Biochemist: What surface of the target does the binder cover?

Structural biologist: A largely helical face, with a neighbouring strand and loops, on a head-tail connector protein from Phenylobacterium sp. All structures and binding effects here come from computation, not measurement.

Biochemist: The target sequence is: MTPAWTRLTWTTPSASIITLAELKSHLRVDFDDDDDLMSDLVVAAQAHIEGPEGIGLALAPSTWSLSLDGFPADQVISIPLGPVTAVTGITYLDPAGLAQTLDLANVRIDLDGRPARITPALNKDWPDTADLVGAVKVTFTAGPASPDPALKRAVLMLAAHWYANPSATAPGQVPEIPLGVAAILARKGALLIG

The starting nanobody, numbered sequentially along its chain, is: EVQLVESGGGLVQPGGSLRLSCTTSTSILFLRGTGWYRQAPGKQRELVASIDFYGGTEYADSMKGRFTISRDNARNTVFLEMNNLTTEDTAVYYCNAKKLTIDGRTPDYWGQGTQVTVSS

Folding the sequences together gives this model.
């Protein structure tokens, strides 16, 4: 379960899983006047669906950082985004407030779990940290190399809906998600927010 | 093209607080992230805090616990709450927005800056 707040950030963003040409073909648009807008909508639709505020999934390869206030008392770090493909680093502030890098040989990583989990290796413990907000940082990669065709379809349909319905993205409003897109997302994700 | 307008800078005593605001000309929906940088005289511009599309935040290590970034998506506004200020926080503070393009580039857009001066 992901807390109401989360400290997940992109460090390297995912590439778009649909192209401008695919969106234009879907909408039967044969002019270029809206290319910048349509490209922005592709990017926005994917960003709205993926990640911790979307369905809890990265849709394409990307690099992320998870910030924690300390190592968890139950010894298990759960990464609230999947599919995690690698844990690349763990850093922390020691009790003196100095940055330290944890040796990954001293942890066990379960990439197959939902969520992915990190624990200390056998006979190891998490180090002590400063009692500070954000004292622990976990860096990892997430997202499948090949896009899920259903999620690709969902991104395409959402971008197309927003292009056809400018009021769906008006400032001061929650963006509209068509029922067909919502159905795909419900089948693929644990939670839909939005 | 993204335009950014900062406000809320000024003079404050050590230990005091300020709230900076930045209004963007473009819907937050089209931005990868927004943030605050600062530049003290004779120094390079440095990150203070950023907030991405998902609400995830990053802070420079020296600002953790004292500064809070937040946003109001309905008003296209990003805030920096600065507490327990010291004279070392004196700088011009710049609002930044990063737009993610479909080809994966993240061009930066900058405001004009707002002066924060911490002195007794």
């Amino acid at each position: 379960m992901t807390p109401a707040w989360t400290r997940l950030t992109w460090t390297t963003p995912s590439a778009s899983i649909i192209t401008l040409a695919e969106l234009k073909s879907h909408l039967r648009v044969d002019f270029d006047d809206d290319d910048d807008l349509m490209s922005d909508l592709v990017v926005a639709a994917q960003a709205h669906i993926e990640g911790p505020e979307g369905i809890g999934l990265a849709l394409a390869p990307s690099t992320w950082s998870l910030s924690l206030d300390g190592f968890p008392a139950d010894q298990v770090i759960s990464i609230p985004l999947g599919p995690v493909t690698a844990v690349t680093g763990i850093t922390y502030l020691d009790p003196a407030g100095l940055a330290q890098t944890l040796d990954l040989a001293n942890v066990r990583i379960d990439l197959d779990g939902r969520p992915a989990r990190i624990t200390p290796a056998l006979n190891k413990d998490w180090p002590d940290t400063a009692d500070l907000v954000g004292a622990v940082k976990v860096t990892f990669t997430a997202g499948p190399a090949s896009p899920d065709p259903a999620l690709k379809r969902a991104v395409l349909m959402l971008a197309a809906h927003w292009y056809a319905n400018p009021s769906a993205t008006a400032p001061g409003q929650v963006p509209e998600i068509p029922l067909g897109v919502a159905a795909i997302l419900a089948r693929k994700g644990a939670l839909l927010i939005g | 093209e993204v335009q950014l307008v900062e406000s809320g800078g000024g003079l404050v005593q050590p230990g005091g607080s300020l709230r900076l605001s930045c209004t963007t000309s473009t819907s937050i929906l089209f931005l990868r992230g927004t943030g605050w940088y600062r530049q003290a005289p004779g120094k390079q511009r440095e990150l203070v805090a950023s907030i991405d599309f998902y609400g995830g935040t990053e802070y420079a290590d020296s600002m953790k616990g004292r500064f809070t970034i937040s946003r109001d998506n309905a008003r296209n506004t990003v805030f920096l709450e600065m507490n327990n200020l010291t004279t070392e926080d004196t700088a011009v503070y710049y609002c930044n927005a990063k737009k993610l393009t479909i080809d994966g580039r993240t061009p930066d857009y900058w405001g004009q800056g707002t002066q924060v001066t911490v002195s007794s």

The first design is F30->H + F53->L, in the binder's CDR1 and CDR2. What do those phenylalanines touch?

Structural biologist: The start has no reliable pose, so that is unknown. The pair is inferior by the score and leaves the pose uncertain, so contacts offer no explanation. The start remains the incumbent.

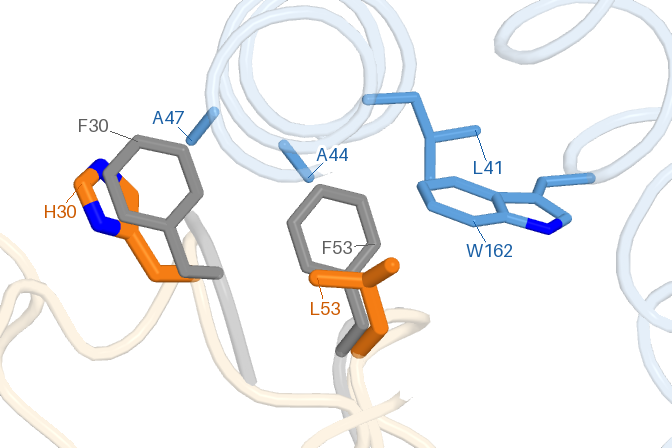
F30->H + F53->L near target L41, A44 and A47, with old side chains gray, new ones orange and target residues blue. Each close-up shows one of several predicted models, with close polar atoms joined by dashes; the text follows the consensus of the predictions, so the two can differ.

Biochemist: What about R32->W + Y54->W, in the same loops?

Structural biologist: Again the old contacts are unknown. This is predicted to boost binding and becomes the incumbent. Both tryptophans rest against target W10, while W54 also meets target E53 and hydrogen-bonds to the target's A47 backbone. Broad rings plausibly suit this aromatic patch, though neither earns the credit alone.

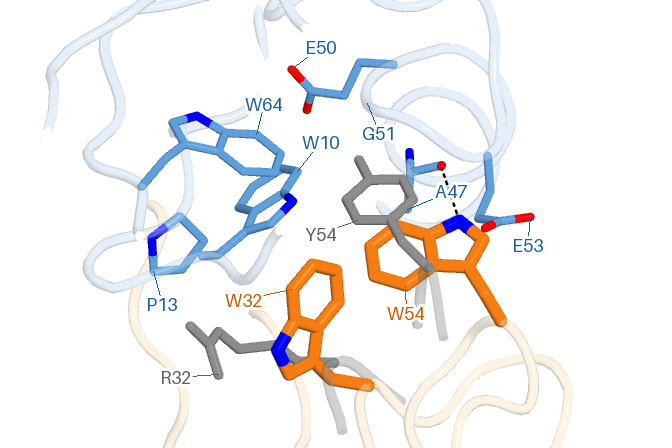
R32->W + Y54->W with target W10, A47 and E53.

Biochemist: And W32->Q + F53->Y + I102->A?

Structural biologist: W32 touches target W10, and F53 target A47. In CDR3, I102 lies against target S16, L20, S39 and V42, with a backbone-to-backbone hydrogen bond to S16. The modelled interaction gets weaker. Q32 retains W10 and Y53 shifts to target H48, but A102 keeps only the backbone bond, and W54 loses its bond to A47. Lost hydrophobic packing may contribute.

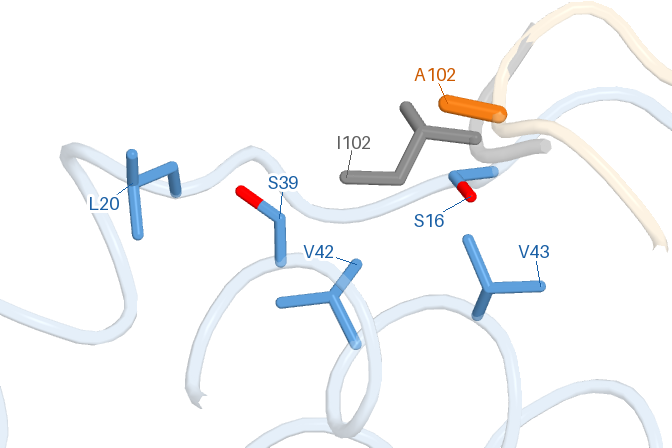
I102->A with target S16, L20, S39 and V42.

Biochemist: How does F30->Y + G104->L fare?

Structural biologist: F30 contacts target L41, A44 and T169, while G104 grazes the target's P13–A15 loop. The design is far inferior by the score, with no dependable pose. A hydroxyl in a greasy site or bulk replacing a flexible glycine could be responsible.

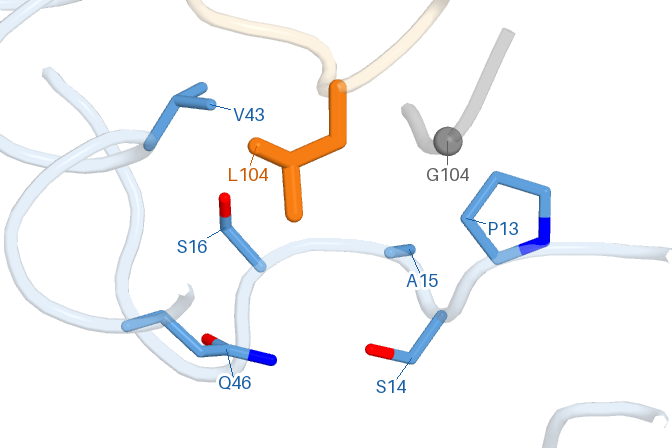
G104->L beside target P13, S14 and A15, overlaid on the earlier pose.

Biochemist: What of T106->R alone?

Structural biologist: T106, in CDR3, brushes target P13. The substitution is computed to be unfavorable, and the pose becomes uncertain. A long, charged side chain may fit poorly beside that proline.

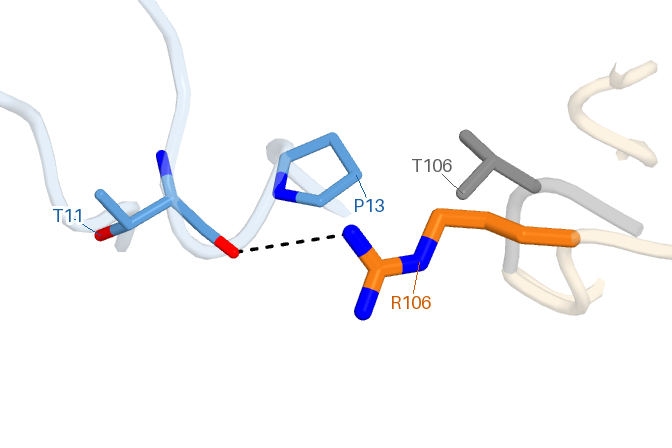
T106->R with target T11 and P13.

Biochemist: Take W32->Y + I102->F + T106->A.

Structural biologist: W32 sits on target W10, I102 fills the target's L20–V42 site, and T106 skims target P13. Together these are predicted to be very harmful, and no trustworthy pose emerges. Phenylalanine may be too large for isoleucine's place, but it is not tested separately.

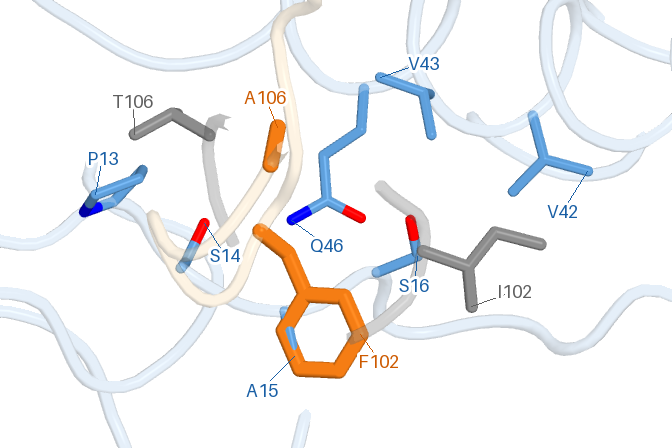
I102->F + T106->A near target P13, S16 and V42, overlaid on the earlier pose.

Biochemist: And W32->Y + L100->V + P107->Y?

Structural biologist: W32 has its contact with target W10, L100 leans on target P13 and V43, and P107 makes no lasting contact. The modelled interaction gets stronger, giving a new incumbent. Y32 keeps W10, V100 only grazes V43, and Y107 stays clear. Elsewhere, F30 gains target L37, and W54 trades target E53 for G51 and P52. The loops may settle better, and tyrosine at 32 is evidently compatible with this site.

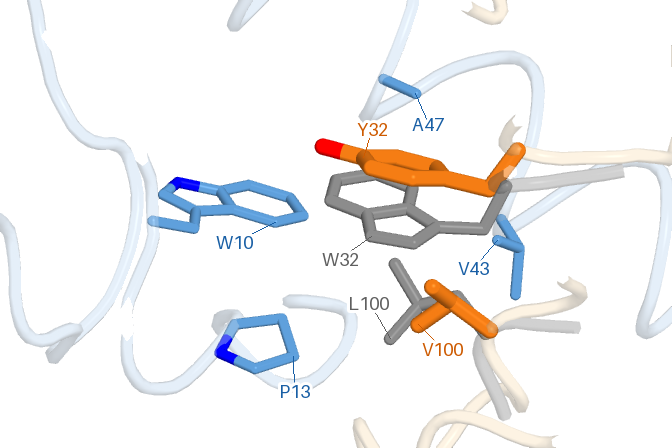
W32->Y + L100->V with target W10, P13 and V43.

Biochemist: What happens with F30->L + W54->H?

Structural biologist: F30 lies along target L37, D40 and L41. W54 covers target G51 and P52 and bonds to the A47 backbone. The pair is predicted to diminish binding sharply, leaving the placement unresolved. Both side chains shrink, probably burying less nonpolar surface.

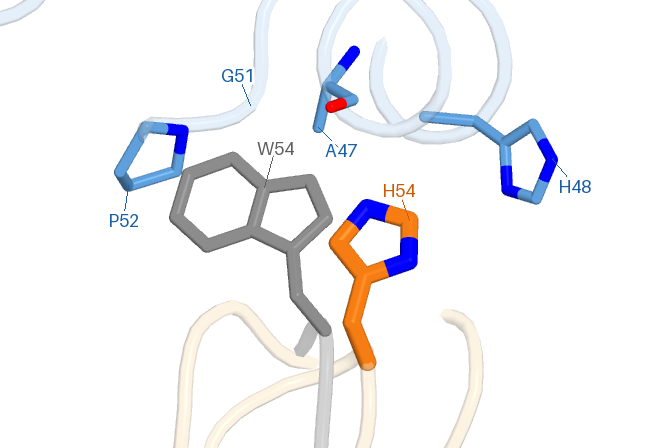
W54->H near target A47, G51 and P52, overlaid on the earlier pose.

Biochemist: Consider F30->W + F53->P + I102->S.

Structural biologist: F30 and F53 rest on one target helix, the latter at A44 and A47, while I102 meets target L20, S39 and V42. This is computed to be strongly unfavorable, with no credible pose. Tryptophan could crowd the helix, proline could distort CDR2, and serine gives up hydrophobic bulk.

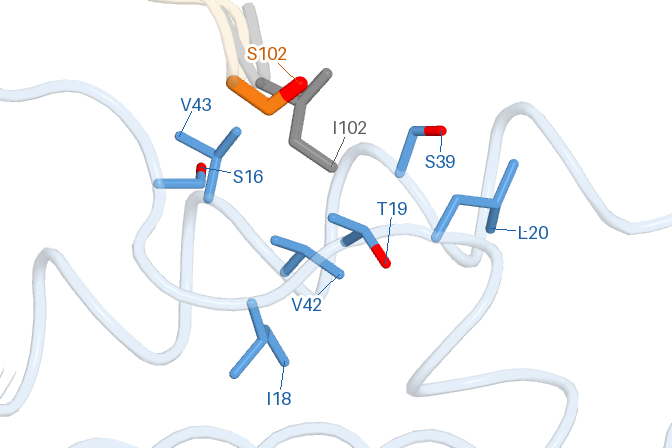
I102->S with target S16, L20, S39 and V42.

Biochemist: How about L29->V + W54->Y + D103->S?

Structural biologist: L29 touches target T169, W54 holds target A47, G51 and P52, and D103 brushes target A15. By the score, this is far inferior. V29 merely grazes target A44, and S103 still brushes A15. Y54, however, reaches more widely, including target W10 and W64, and bonds to the A47 and E50 backbones. F30 loses target L37 and I102 a hydrogen bond to target S16, but the contacts hardly explain so large a drop.

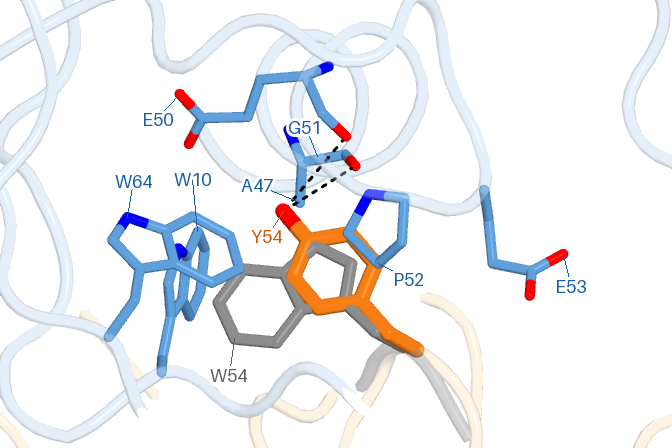
W54->Y with target W10, A47, E50 and W64.

Biochemist: And F30->Y + T101->F + G104->I?

Structural biologist: F30 lies on target L37, D40 and L41. T101 lightly touches target V43, and G104 the target's P13–A15 loop. The modelled interaction gets much weaker, and the pose is unreliable. Tyrosine at 30 again accompanies bulk at 104, so their effects remain entangled.

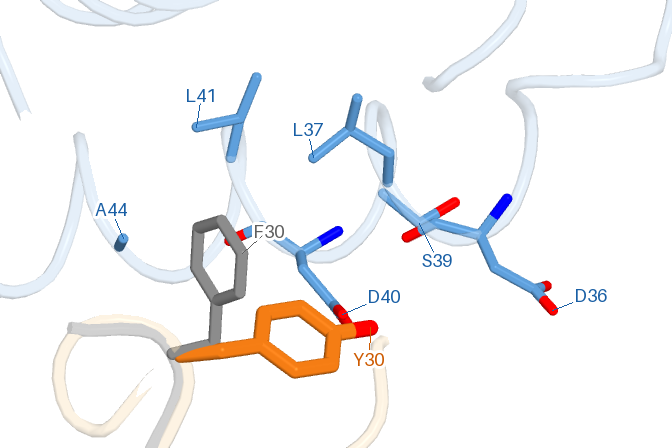
F30->Y near target L37, D40 and L41, overlaid on the earlier pose.

Biochemist: What comes of Y32->H + I102->T + G104->R?

Structural biologist: Y32 contacts target W10, I102 occupies the target's L20–V42 site, and G104 skirts target P13–A15. The combination is predicted to be severely harmful, without a settled pose. Added polarity at nonpolar contacts could be the cause, as could losing the glycine.

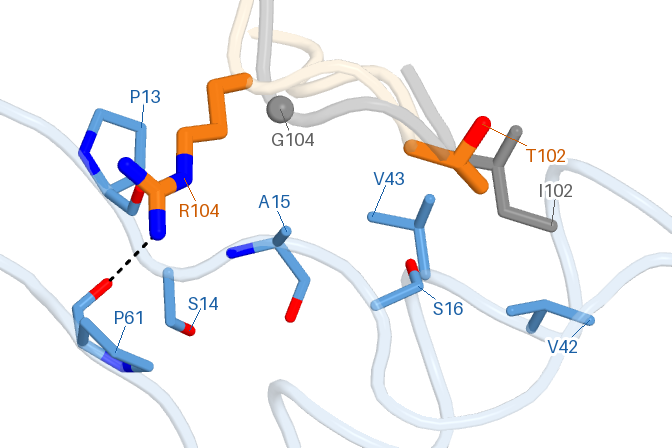
I102->T + G104->R with target P13, A15, S16 and V42.

Biochemist: What does K99->R do?

Structural biologist: K99, in CDR3, forms a salt bridge with target D40. Arginine is computed to be highly unfavorable, and no convincing pose remains. Since the charge is preserved, the likely problem is the size or geometry of its guanidinium group.

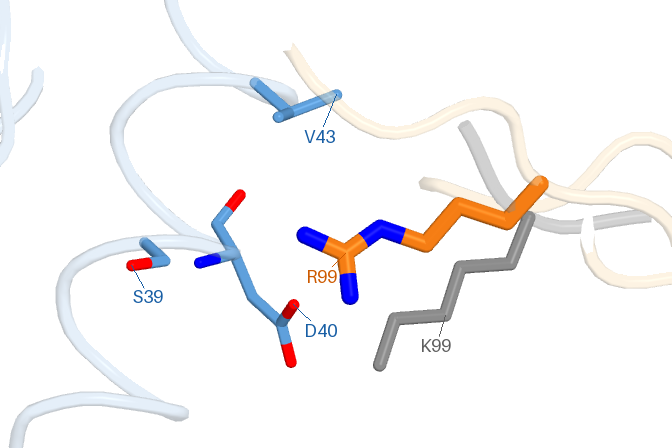
K99->R near target S39, D40 and V43, overlaid on the earlier pose.

Biochemist: And G33->L?

Structural biologist: G33, in CDR1, has no persistent target contact. The substitution is predicted to be helpful and joins the incumbent. L33 only brushes target R7, but Y32 gains target P13, D52 hydrogen-bonds to target T9, and W54 also reaches T9. L29 releases target T169, and I102 loses a hydrogen bond to target S16. The benefit seems indirect, perhaps from seating neighbouring residues against the target's strand.

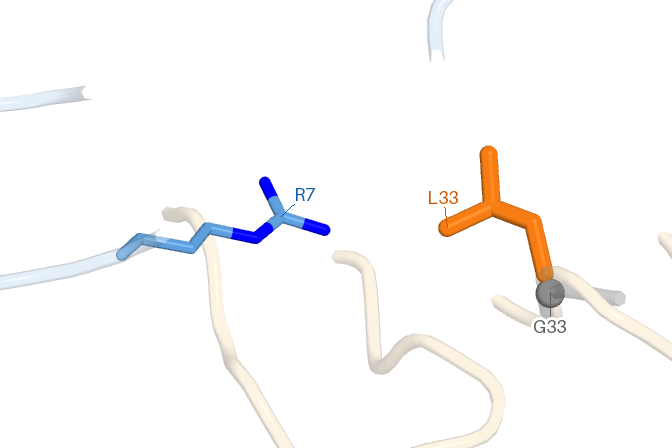
G33->L beside target R7.

Biochemist: How does I102->V compare?

Structural biologist: I102 now nestles against target T19, L20, S39 and V42. Valine is predicted to diminish binding. It retains S39, V42 and the backbone bond to target S16, but loses T19 and L20, while D52 and W54 let go of target T9. Isoleucine's extra carbon probably supplies useful reach.

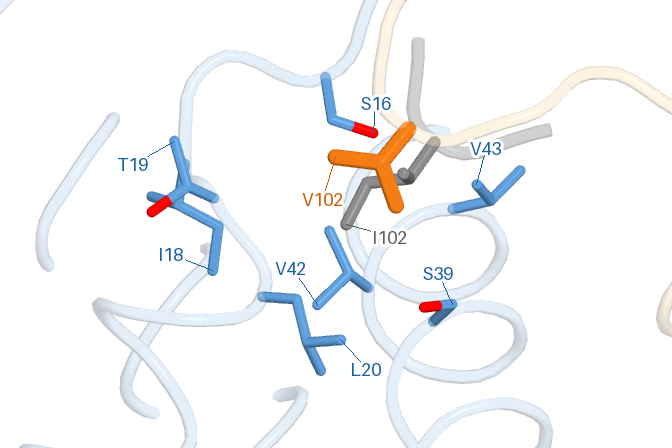
I102->V with target S16, T19, L20 and V42.

Biochemist: What about W54->S + I102->Y?

Structural biologist: W54 spans target T9, W10, A47, G51, P52 and W64, and I102 sits in the target's L20–V42 site. The modelled interaction becomes far weaker, with no clear pose. Serine likely leaves a gap, while tyrosine may overfill its site.

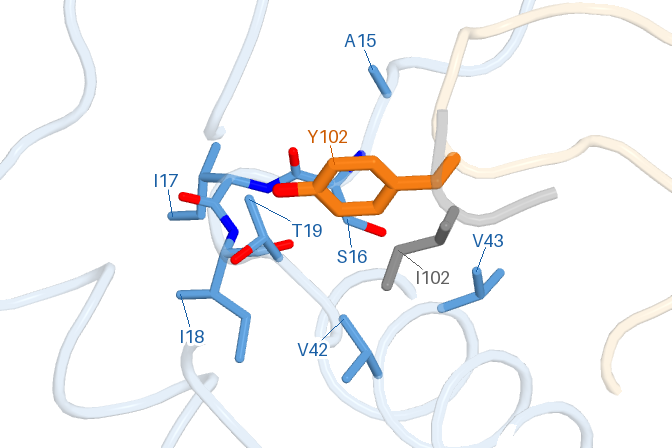
I102->Y near target S16, T19 and V42, overlaid on the earlier pose.

Biochemist: Which design is best overall?

Structural biologist: The one carrying R32->Y + G33->L + Y54->W + L100->V + P107->Y. It is far superior to the start by the score, and its predicted interface is confident.

Its sequence is: EVQLVESGGGLVQPGGSLRLSCTTSTSILFLYLTGWYRQAPGKQRELVASIDFWGGTEYADSMKGRFTISRDNARNTVFLEMNNLTTEDTAVYYCNAKKVTIDGRTYDYWGQGTQVTVSS

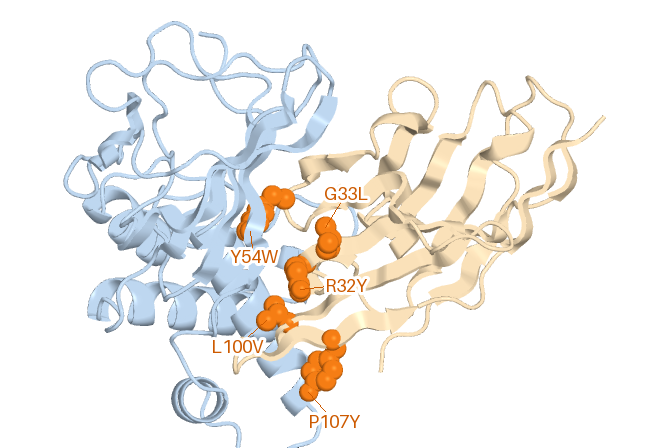
The final complex, with the target pale blue, the binder pale orange and side chains differing from the start as orange spheres.

Biochemist: So what does this target want from a binder?

Structural biologist: The predictions favor aromatic coverage: binder F30 and F53 along the target's L37–A47 helix, Y32 against target W10 and P13, and W54 beside W10, bonding to the A47 backbone. They favor isoleucine at 102, reaching target L20 and V42 while its backbone pairs with S16, and leucine over glycine at 33. Lysine at 99 suits target D40, and binder D52 and E58 form salt bridges with target R7, though neither acid is varied.

The clearest things to avoid are arginine at 99 or 106 and shortening I102. Replacing F30, W54 or G104 also looks risky, although that evidence comes only from combined substitutions.